Client: The target is a PD(D/E)XK endonuclease domain-containing protein from Paenibacillus apiarius: MSLSQELQIGKAGEHLVCCDLITKGISAFLADQGLPYDVVIDDGVVGLKRVSVKTCTKKGSYGKAKEVYRFSLRSAKGACRAIRADSIDYVAFVFLDRRSVEYLPVSEITSPDGFLKQCIDFKSEGGTKYVIGKFSTI

The starting design is a 78-residue minibinder: LEELFRDFERIAYEGDDAEARGAINEGLSVYRASTDPDVKAELRAILFQIRDEFPELAKGWAADLEEIAADGRRALAQ

Structure prediction before any mutation:
């Protein structure tokens, strides 16, 4: 996969999140480049929320983890490039092969030091904490 | 130091108990010797991942892992 294709996949994921949220009645806007979040939403109740988008195109197997969608939450090395839990409100997990999105609040995926976890695995069906379909609404 | 992070990352996802035990010991040693906040943040991330993948093993380092978690929270509060 070329570098251009990886960027297009990420962009496609961001647009899919906006589409998903807008069809559910939640205003959603793409954020400027260089921010720790990709989408800003307005649910009309609590105020603006900041959403980081992570996109996966297919299942894989990673050592002990078989048939999972693995999302790396660490975007770069170092403290300033790691996503701080206090800089976002939600992470949207895009399953591009399924055209679907799952949402987790940042509090669910924060490591003990206050940064996001390194990775999260989703499965299509039960047997794990994160199952596709269970977290489809914000 | 890049090779060390690469090894720890492999161990977190594909390692066995013996490798995980070694990675926790070495990772904590390097953490305590480091003054670079970026190195420390990366070590915390991978050590917590190893803890999550090897939860029974990691119980032997519960106090050490909480110490570096608190260190990270103090850095965030700055």
């Amino acid at each position: 996969m070329s570098l251009s294709q990886e960027l297009q996949i990420g962009k496609a994921g961001e647009h899919l999140v906006c589409c998903d949220l807008i069809t559910k009645g939640i205003s959603a806007f793409l954020a400027d480049q260089g921010l720790p979040y990709d989408v800003v939403i307005d649910d009309g109740v609590v105020g603006l929320k900041r959403v980081s988008v992570k996109t996966c195109t297919k299942k894989g197997s990673y050592g002990k983890a078989k048939e999972v969608y693995r999302f790396s939450l660490r975007s770069a090395k170092g403290a300033c490039r790691a996503i701080r839990a206090d800089s976002i409100d939600y992470v949207a997990f895009v399953f591009l092969d399924r055209r679907s999105v799952e949402y987790l609040p940042v509090s669910e995926i924060t490591s003990p030091d206050g940064f996001l976890k390194q990775c999260i695995d989703f499965k299509s069906e039960g047997g794990t904490k994160y199952v596709i379909g269970k977290f489809s609404t914000i | 130091l890049e090779e060390l992070f690469r090894d720890f990352e492999r161990i977190a996802y594909e390692g066995d108990d013996a490798e995980a035990r070694g990675a926790i010991n070495e990772g904590l040693s390097v953490y305590r010797a480091s003054t670079d906040p970026d190195v420390k943040a990366e070590l915390r991330a991978i050590l917590f991942q190893i803890r999550d993948e090897f939860p029974e093993l990691a119980k032997g380092w519960a106090a050490d892992l909480e110490e570096i978690a608190a260190d990270g929270r103090r850095a965030l509060a700055q």

What is the site like?

Consultant: Mostly loops. Binder Arg44, Phe48 and Arg51 in helix 3, with Ala69 and Arg73 in helix 4, surround the target's Ser111–Pro112–Asp113 stretch. Nearby lie target Phe115, Gln118 and the strand residues Arg70 and Cys119. All structures and outcomes here are predicted, not measured.

Client: Each variant puts swaps into the parent sequence, the best binder so far. Would you expect Tyr13Gly with Ile46Leu to destabilise the complex?

Consultant: No, predicted stability stays about the same, so neither is kept. In helix 1, Tyr13's packing on target Arg70 and Cys119 gives way to a backbone hydrogen bond with target Lys64. Binder Gln49 and Glu53 lose contacts, and Leu46 makes no steady one. The ring seems dispensable.

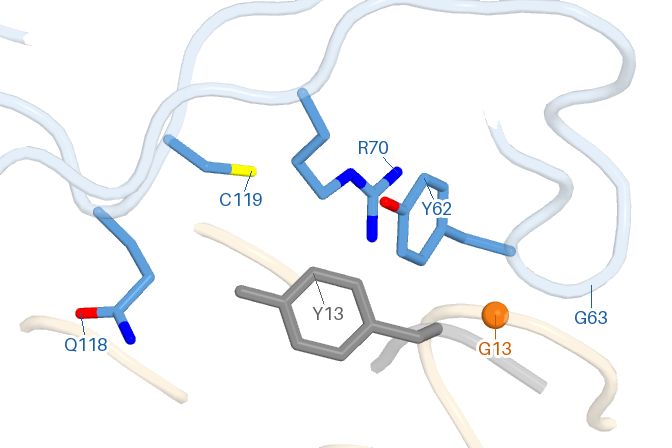
Tyr13Gly near target Arg70 and Cys119, with the old side chain gray, the new orange and target residues blue. Here and below, any dashes link polar atoms that lie close in one sampled model; the text counts only contacts that most of the models share.

Client: Does Ala45Asn with Ala69His make the association less stable?

Consultant: Yes, far less in the prediction, with no reliable pose. Ala45 grazes target Arg74 and Gln118, while Ala69 rests against target Pro112. Either larger replacement might crowd the interface.

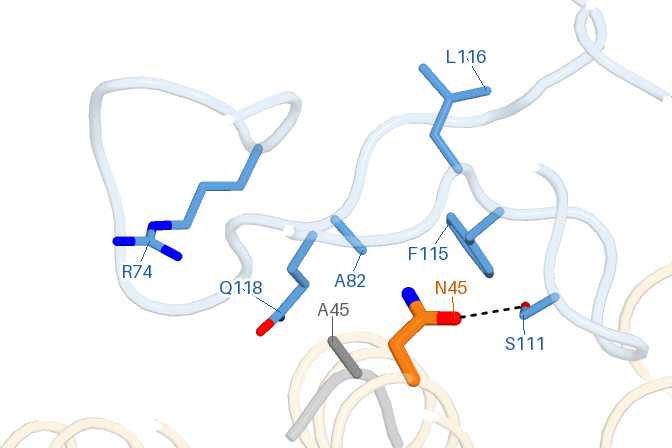
Ala45Asn near target Arg74 and Gln118.

Client: Is Glu14Asp with Phe48Trp a gain-of-affinity change?

Consultant: No, predicted affinity falls. Loop residue Asp14 gains a hydrogen bond to target Gly63's backbone, but Trp48 covers only Pro112 of the target stretch that Phe48 spans. The pose shifts and binder Arg51 leaves that proline, suggesting the bigger ring fits poorly.

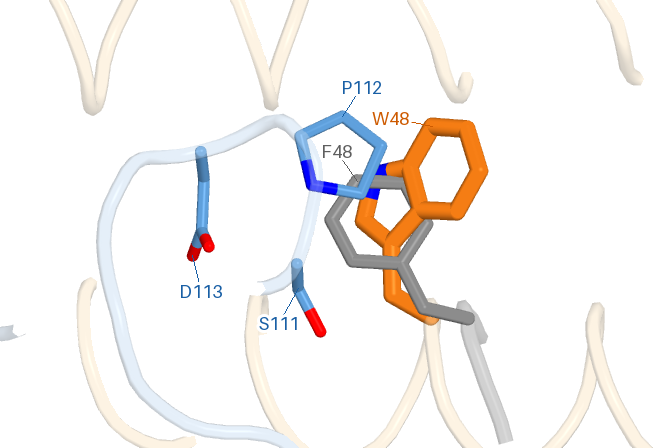
Phe48Trp beside target Ser111, Pro112 and Asp113.

Client: Would the Arg44Tyr, Glu53Ala variant bind more weakly or more strongly?

Consultant: Much more weakly, by prediction, and no convincing pose emerges. Tyrosine cannot replace Arg44's salt bridge with target Asp113, a plausible cause, though the removal of Glu53, with its backbone hydrogen bond to target Lys64, may also matter.

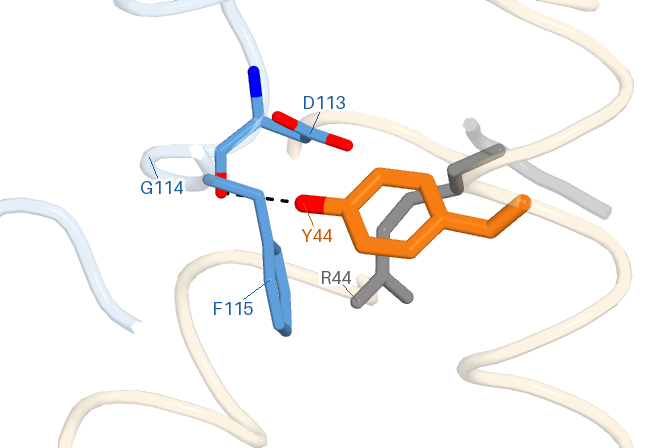
Arg44Tyr near target Asp113.

Client: Give me a call on Ala45Ser with Gln49Tyr: keep, cut or indifferent?

Consultant: Keep both; predicted binding improves. In helix 3, Ser45's small hydroxyl turns a glancing contact into a hydrogen bond with target Gln118. Tyr49 retains Gln49's packing on that residue, reaches target Cys119 and hydrogen-bonds to target Arg70. Either or both could be responsible.

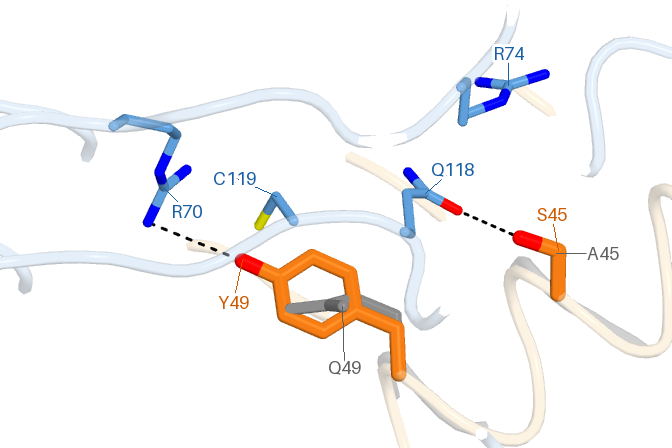
Gln49Tyr and Ala45Ser among target Arg70, Arg74, Gln118 and Cys119.

Client: Would you expect Gly72Asn to destabilise the complex?

Consultant: Yes, severely: the prediction loses any dependable pose. Gly72, in helix 4, only brushes target Asp113 and Phe115. As this swap comes alone, I infer that the close approach leaves too little room for asparagine.

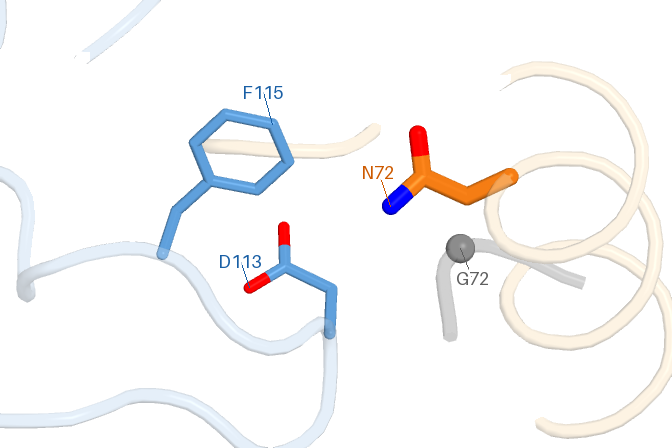
Gly72Asn near target Asp113 and Phe115.

Client: Does Tyr13Gln with Thr35Ser make the association less stable?

Consultant: No, it is predicted to become more stable, and both join the parent sequence. Gln13 trades packing on target Arg70 for light contacts there and along target Tyr62 to Lys64. Loop position 35 has no steady contact either way, and binder Glu9 and Tyr49 lose hydrogen bonds. The contacts don't explain this gain.

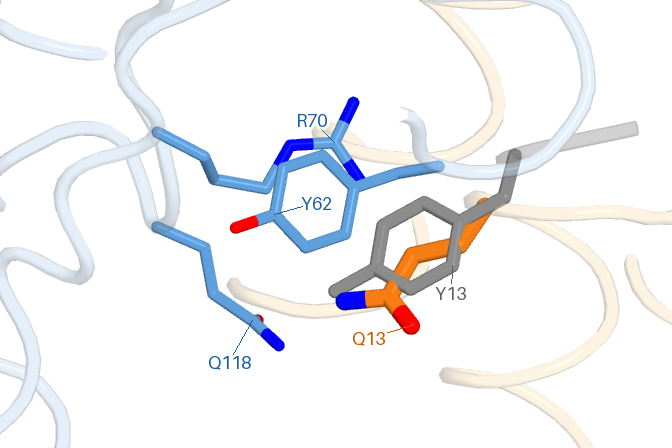
Tyr13Gln near target Tyr62 and Arg70.

Client: Does Glu14Ala with Glu42Gln bring a gain in affinity?

Consultant: No, computed affinity drops. Position 14 stays marginal. In helix 3, Glu42 forms a salt bridge with target Arg74 and hydrogen-bonds to the backbone of target Arg81 and Ala82; neutral Gln42 manages only hydrogen bonding to Arg74. The carboxylate probably matters, since a new salt bridge from binder Asp38 to target Arg81 doesn't compensate.

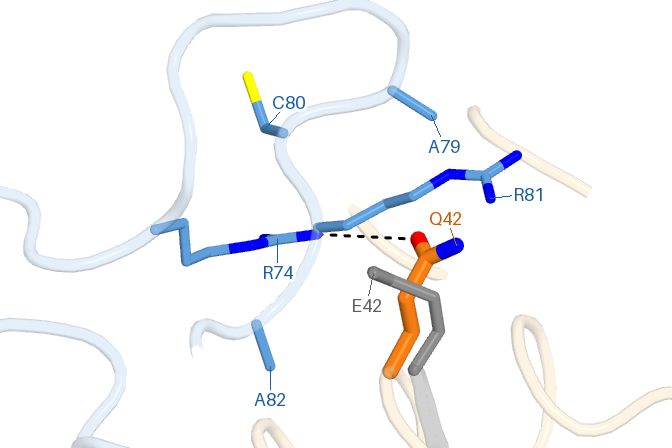
Glu42Gln near target Arg74, Arg81 and Ala82.

Client: Would the Ala41Thr variant bind more weakly or more strongly?

Consultant: More strongly, the prediction says, so it carries forward. Ala41, in helix 3, skims target Cys80 and Ala82. Threonine packs against target Cys80 and Phe115, apparently filling spare space, and binder Asp52 gains a salt bridge with target Lys117.

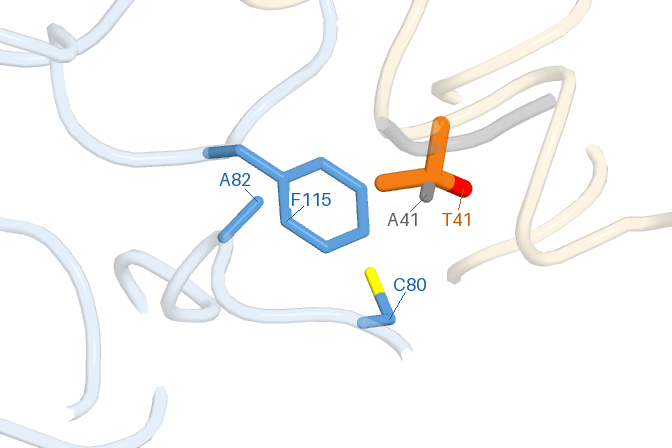
Ala41Thr beside target Cys80, Ala82 and Phe115.

Client: Your call on Glu26Leu with Phe54Trp: keep, cut or indifferent?

Consultant: Indifferent; predicted binding is roughly flat, so the parent sequence stands. Position 26, in helix 2, has no lasting target contact. Loop residue Trp54 lies against target Lys64, which Phe54 only grazes, to no evident benefit.

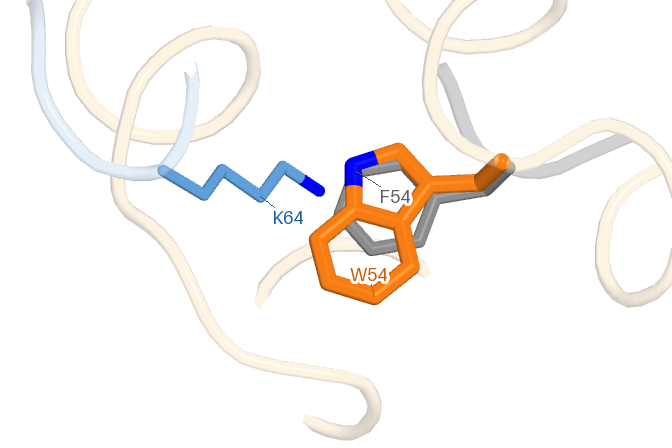
Phe54Trp beside target Lys64.

Client: Would you expect Tyr49Gln with Ala69Arg to destabilise the complex?

Consultant: Yes, greatly; no trustworthy pose is predicted. Tyr49's ring no longer covers target Gln118 and Cys119, but the starting design docks with glutamine there. That points to long, charged Arg69 against target Pro112, without proving it.

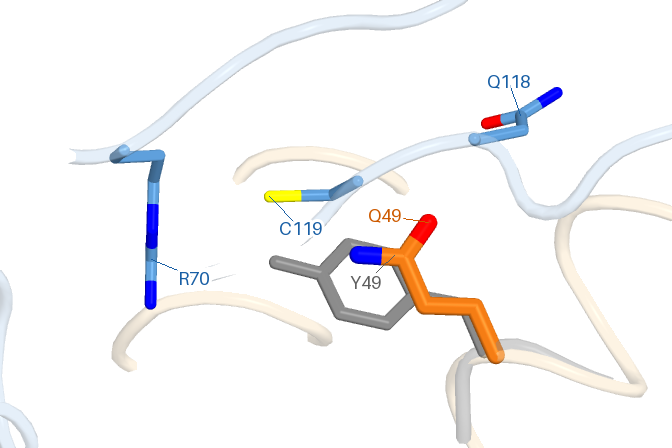
Tyr49Gln near target Arg70, Gln118 and Cys119.

Client: Does Glu53Asp with Ala69Gln make the association less stable?

Consultant: Yes, much less in the model, again without a credible pose. Glu53 by now hardly reaches target Lys64, and aspartate preserves its charge. Crowding of target Pro112 by Gln69 seems the likelier cause.

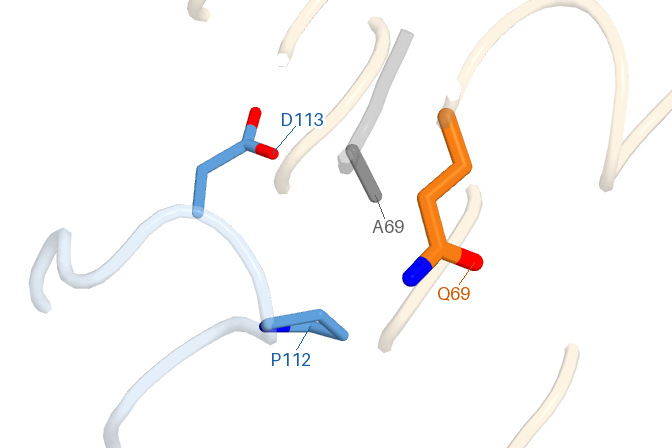
Ala69Gln near target Pro112 and Asp113.

Client: Is Phe48Ile with Leu76Val a gain-of-affinity change?

Consultant: No, predicted affinity falls sharply and the pose becomes uncertain. Phe48 covers target Ser111 to Asp113, while Leu76, in helix 4, packs on target Arg84, Gly114 and Phe115. The smaller, beta-branched replacements may leave gaps at either patch.

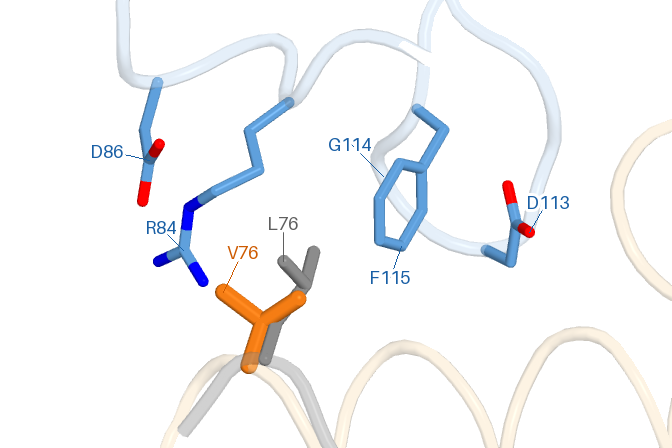
Leu76Val, laid onto the parent sequence's pose, near target Arg84, Gly114 and Phe115.

Client: Would the Tyr49Arg, Ala69Val variant bind more weakly or more strongly?

Consultant: Weaker binding is expected. Arg49 hydrogen-bonds to target Gln118 but loses target Cys119 and brings positive charge near target Arg70, probably causing repulsion. Binder Asp52's salt bridge also goes. Val69 still packs on target Pro112, so modest bulk there can preserve a pose.

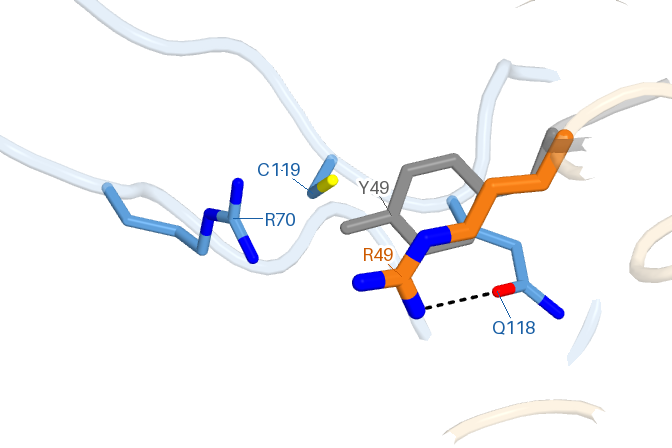
Tyr49Arg near target Arg70, Gln118 and Cys119.

Client: And Ile46Asn with Arg73Tyr: keep, cut or indifferent?

Consultant: Cut; predicted binding is far worse. Asn46 gains a hydrogen bond to target Gln118, which Ile46 scarcely touches. Tyr73 packs on target Asp113 and Gly114 but loses Arg73's hydrogen bond to target Pro112's backbone. Losing that bond and a positive charge beside the aspartate may explain the drop.

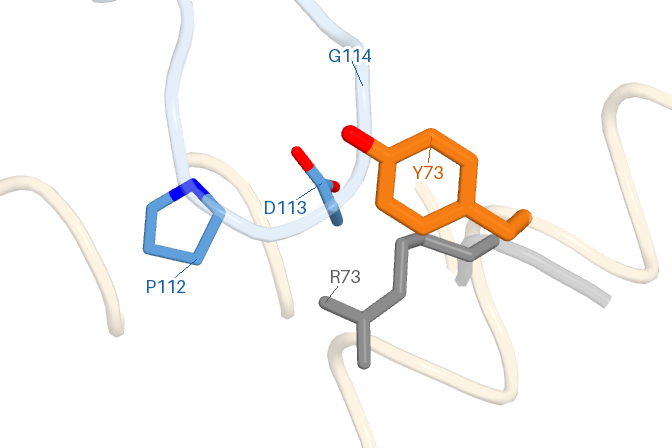
Arg73Tyr beside target Pro112, Asp113 and Gly114.

Client: Would you expect Asp71Glu to destabilise the complex?

Consultant: No, computed stability is about the same, and the swap isn't adopted. Neither acid holds a target contact from this helix 4 position.

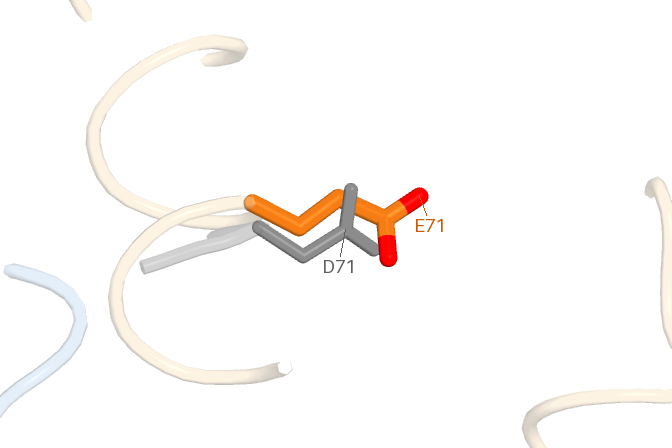
Asp71Glu, with no target residue close enough to draw.

Client: Which design comes out best?

Consultant: The one carrying Tyr13Gln, Thr35Ser, Ala41Thr, Ala45Ser and Gln49Tyr, predicted to be far better than the start, with a confidently modelled interface: LEELFRDFERIAQEGDDAEARGAINEGLSVYRASSDPDVKTELRSILFYIRDEFPELAKGWAADLEEIAADGRRALAQ

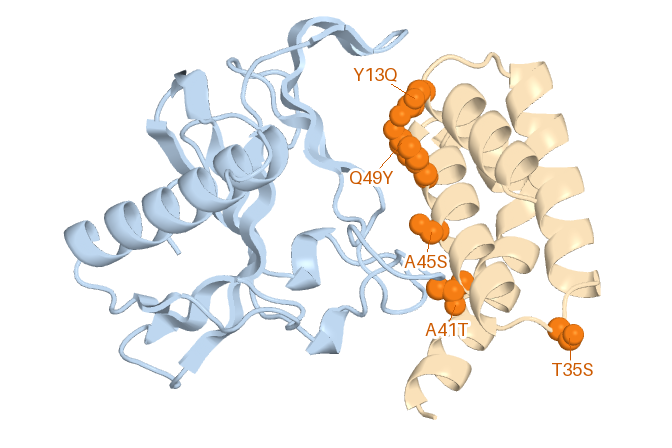
The final complex, with the target pale blue, the binder pale orange and side chains changed from the start as orange spheres.

Client: So what does this target want?

Consultant: The predictions favor a close fit by helices 3 and 4 around the target loop from Ser111 to Phe115. On the binder, that means phenylalanine at 48, leucine at 76, arginines at 44 and 73 beside target Asp113, and minimal bulk at 69 and 72.

Along helix 3, they favor threonine at 41 against target Cys80 and Phe115, glutamate at 42 for target Arg74, and serine at 45 with tyrosine at 49 for target Gln118 and Cys119.

They disfavor large side chains at 69, asparagine at 72, resizing Phe48, removing the paired charges, and positive charge at 49. Of these positions, only 41 and 72 are changed alone, so the other preferences are inferred from paired swaps.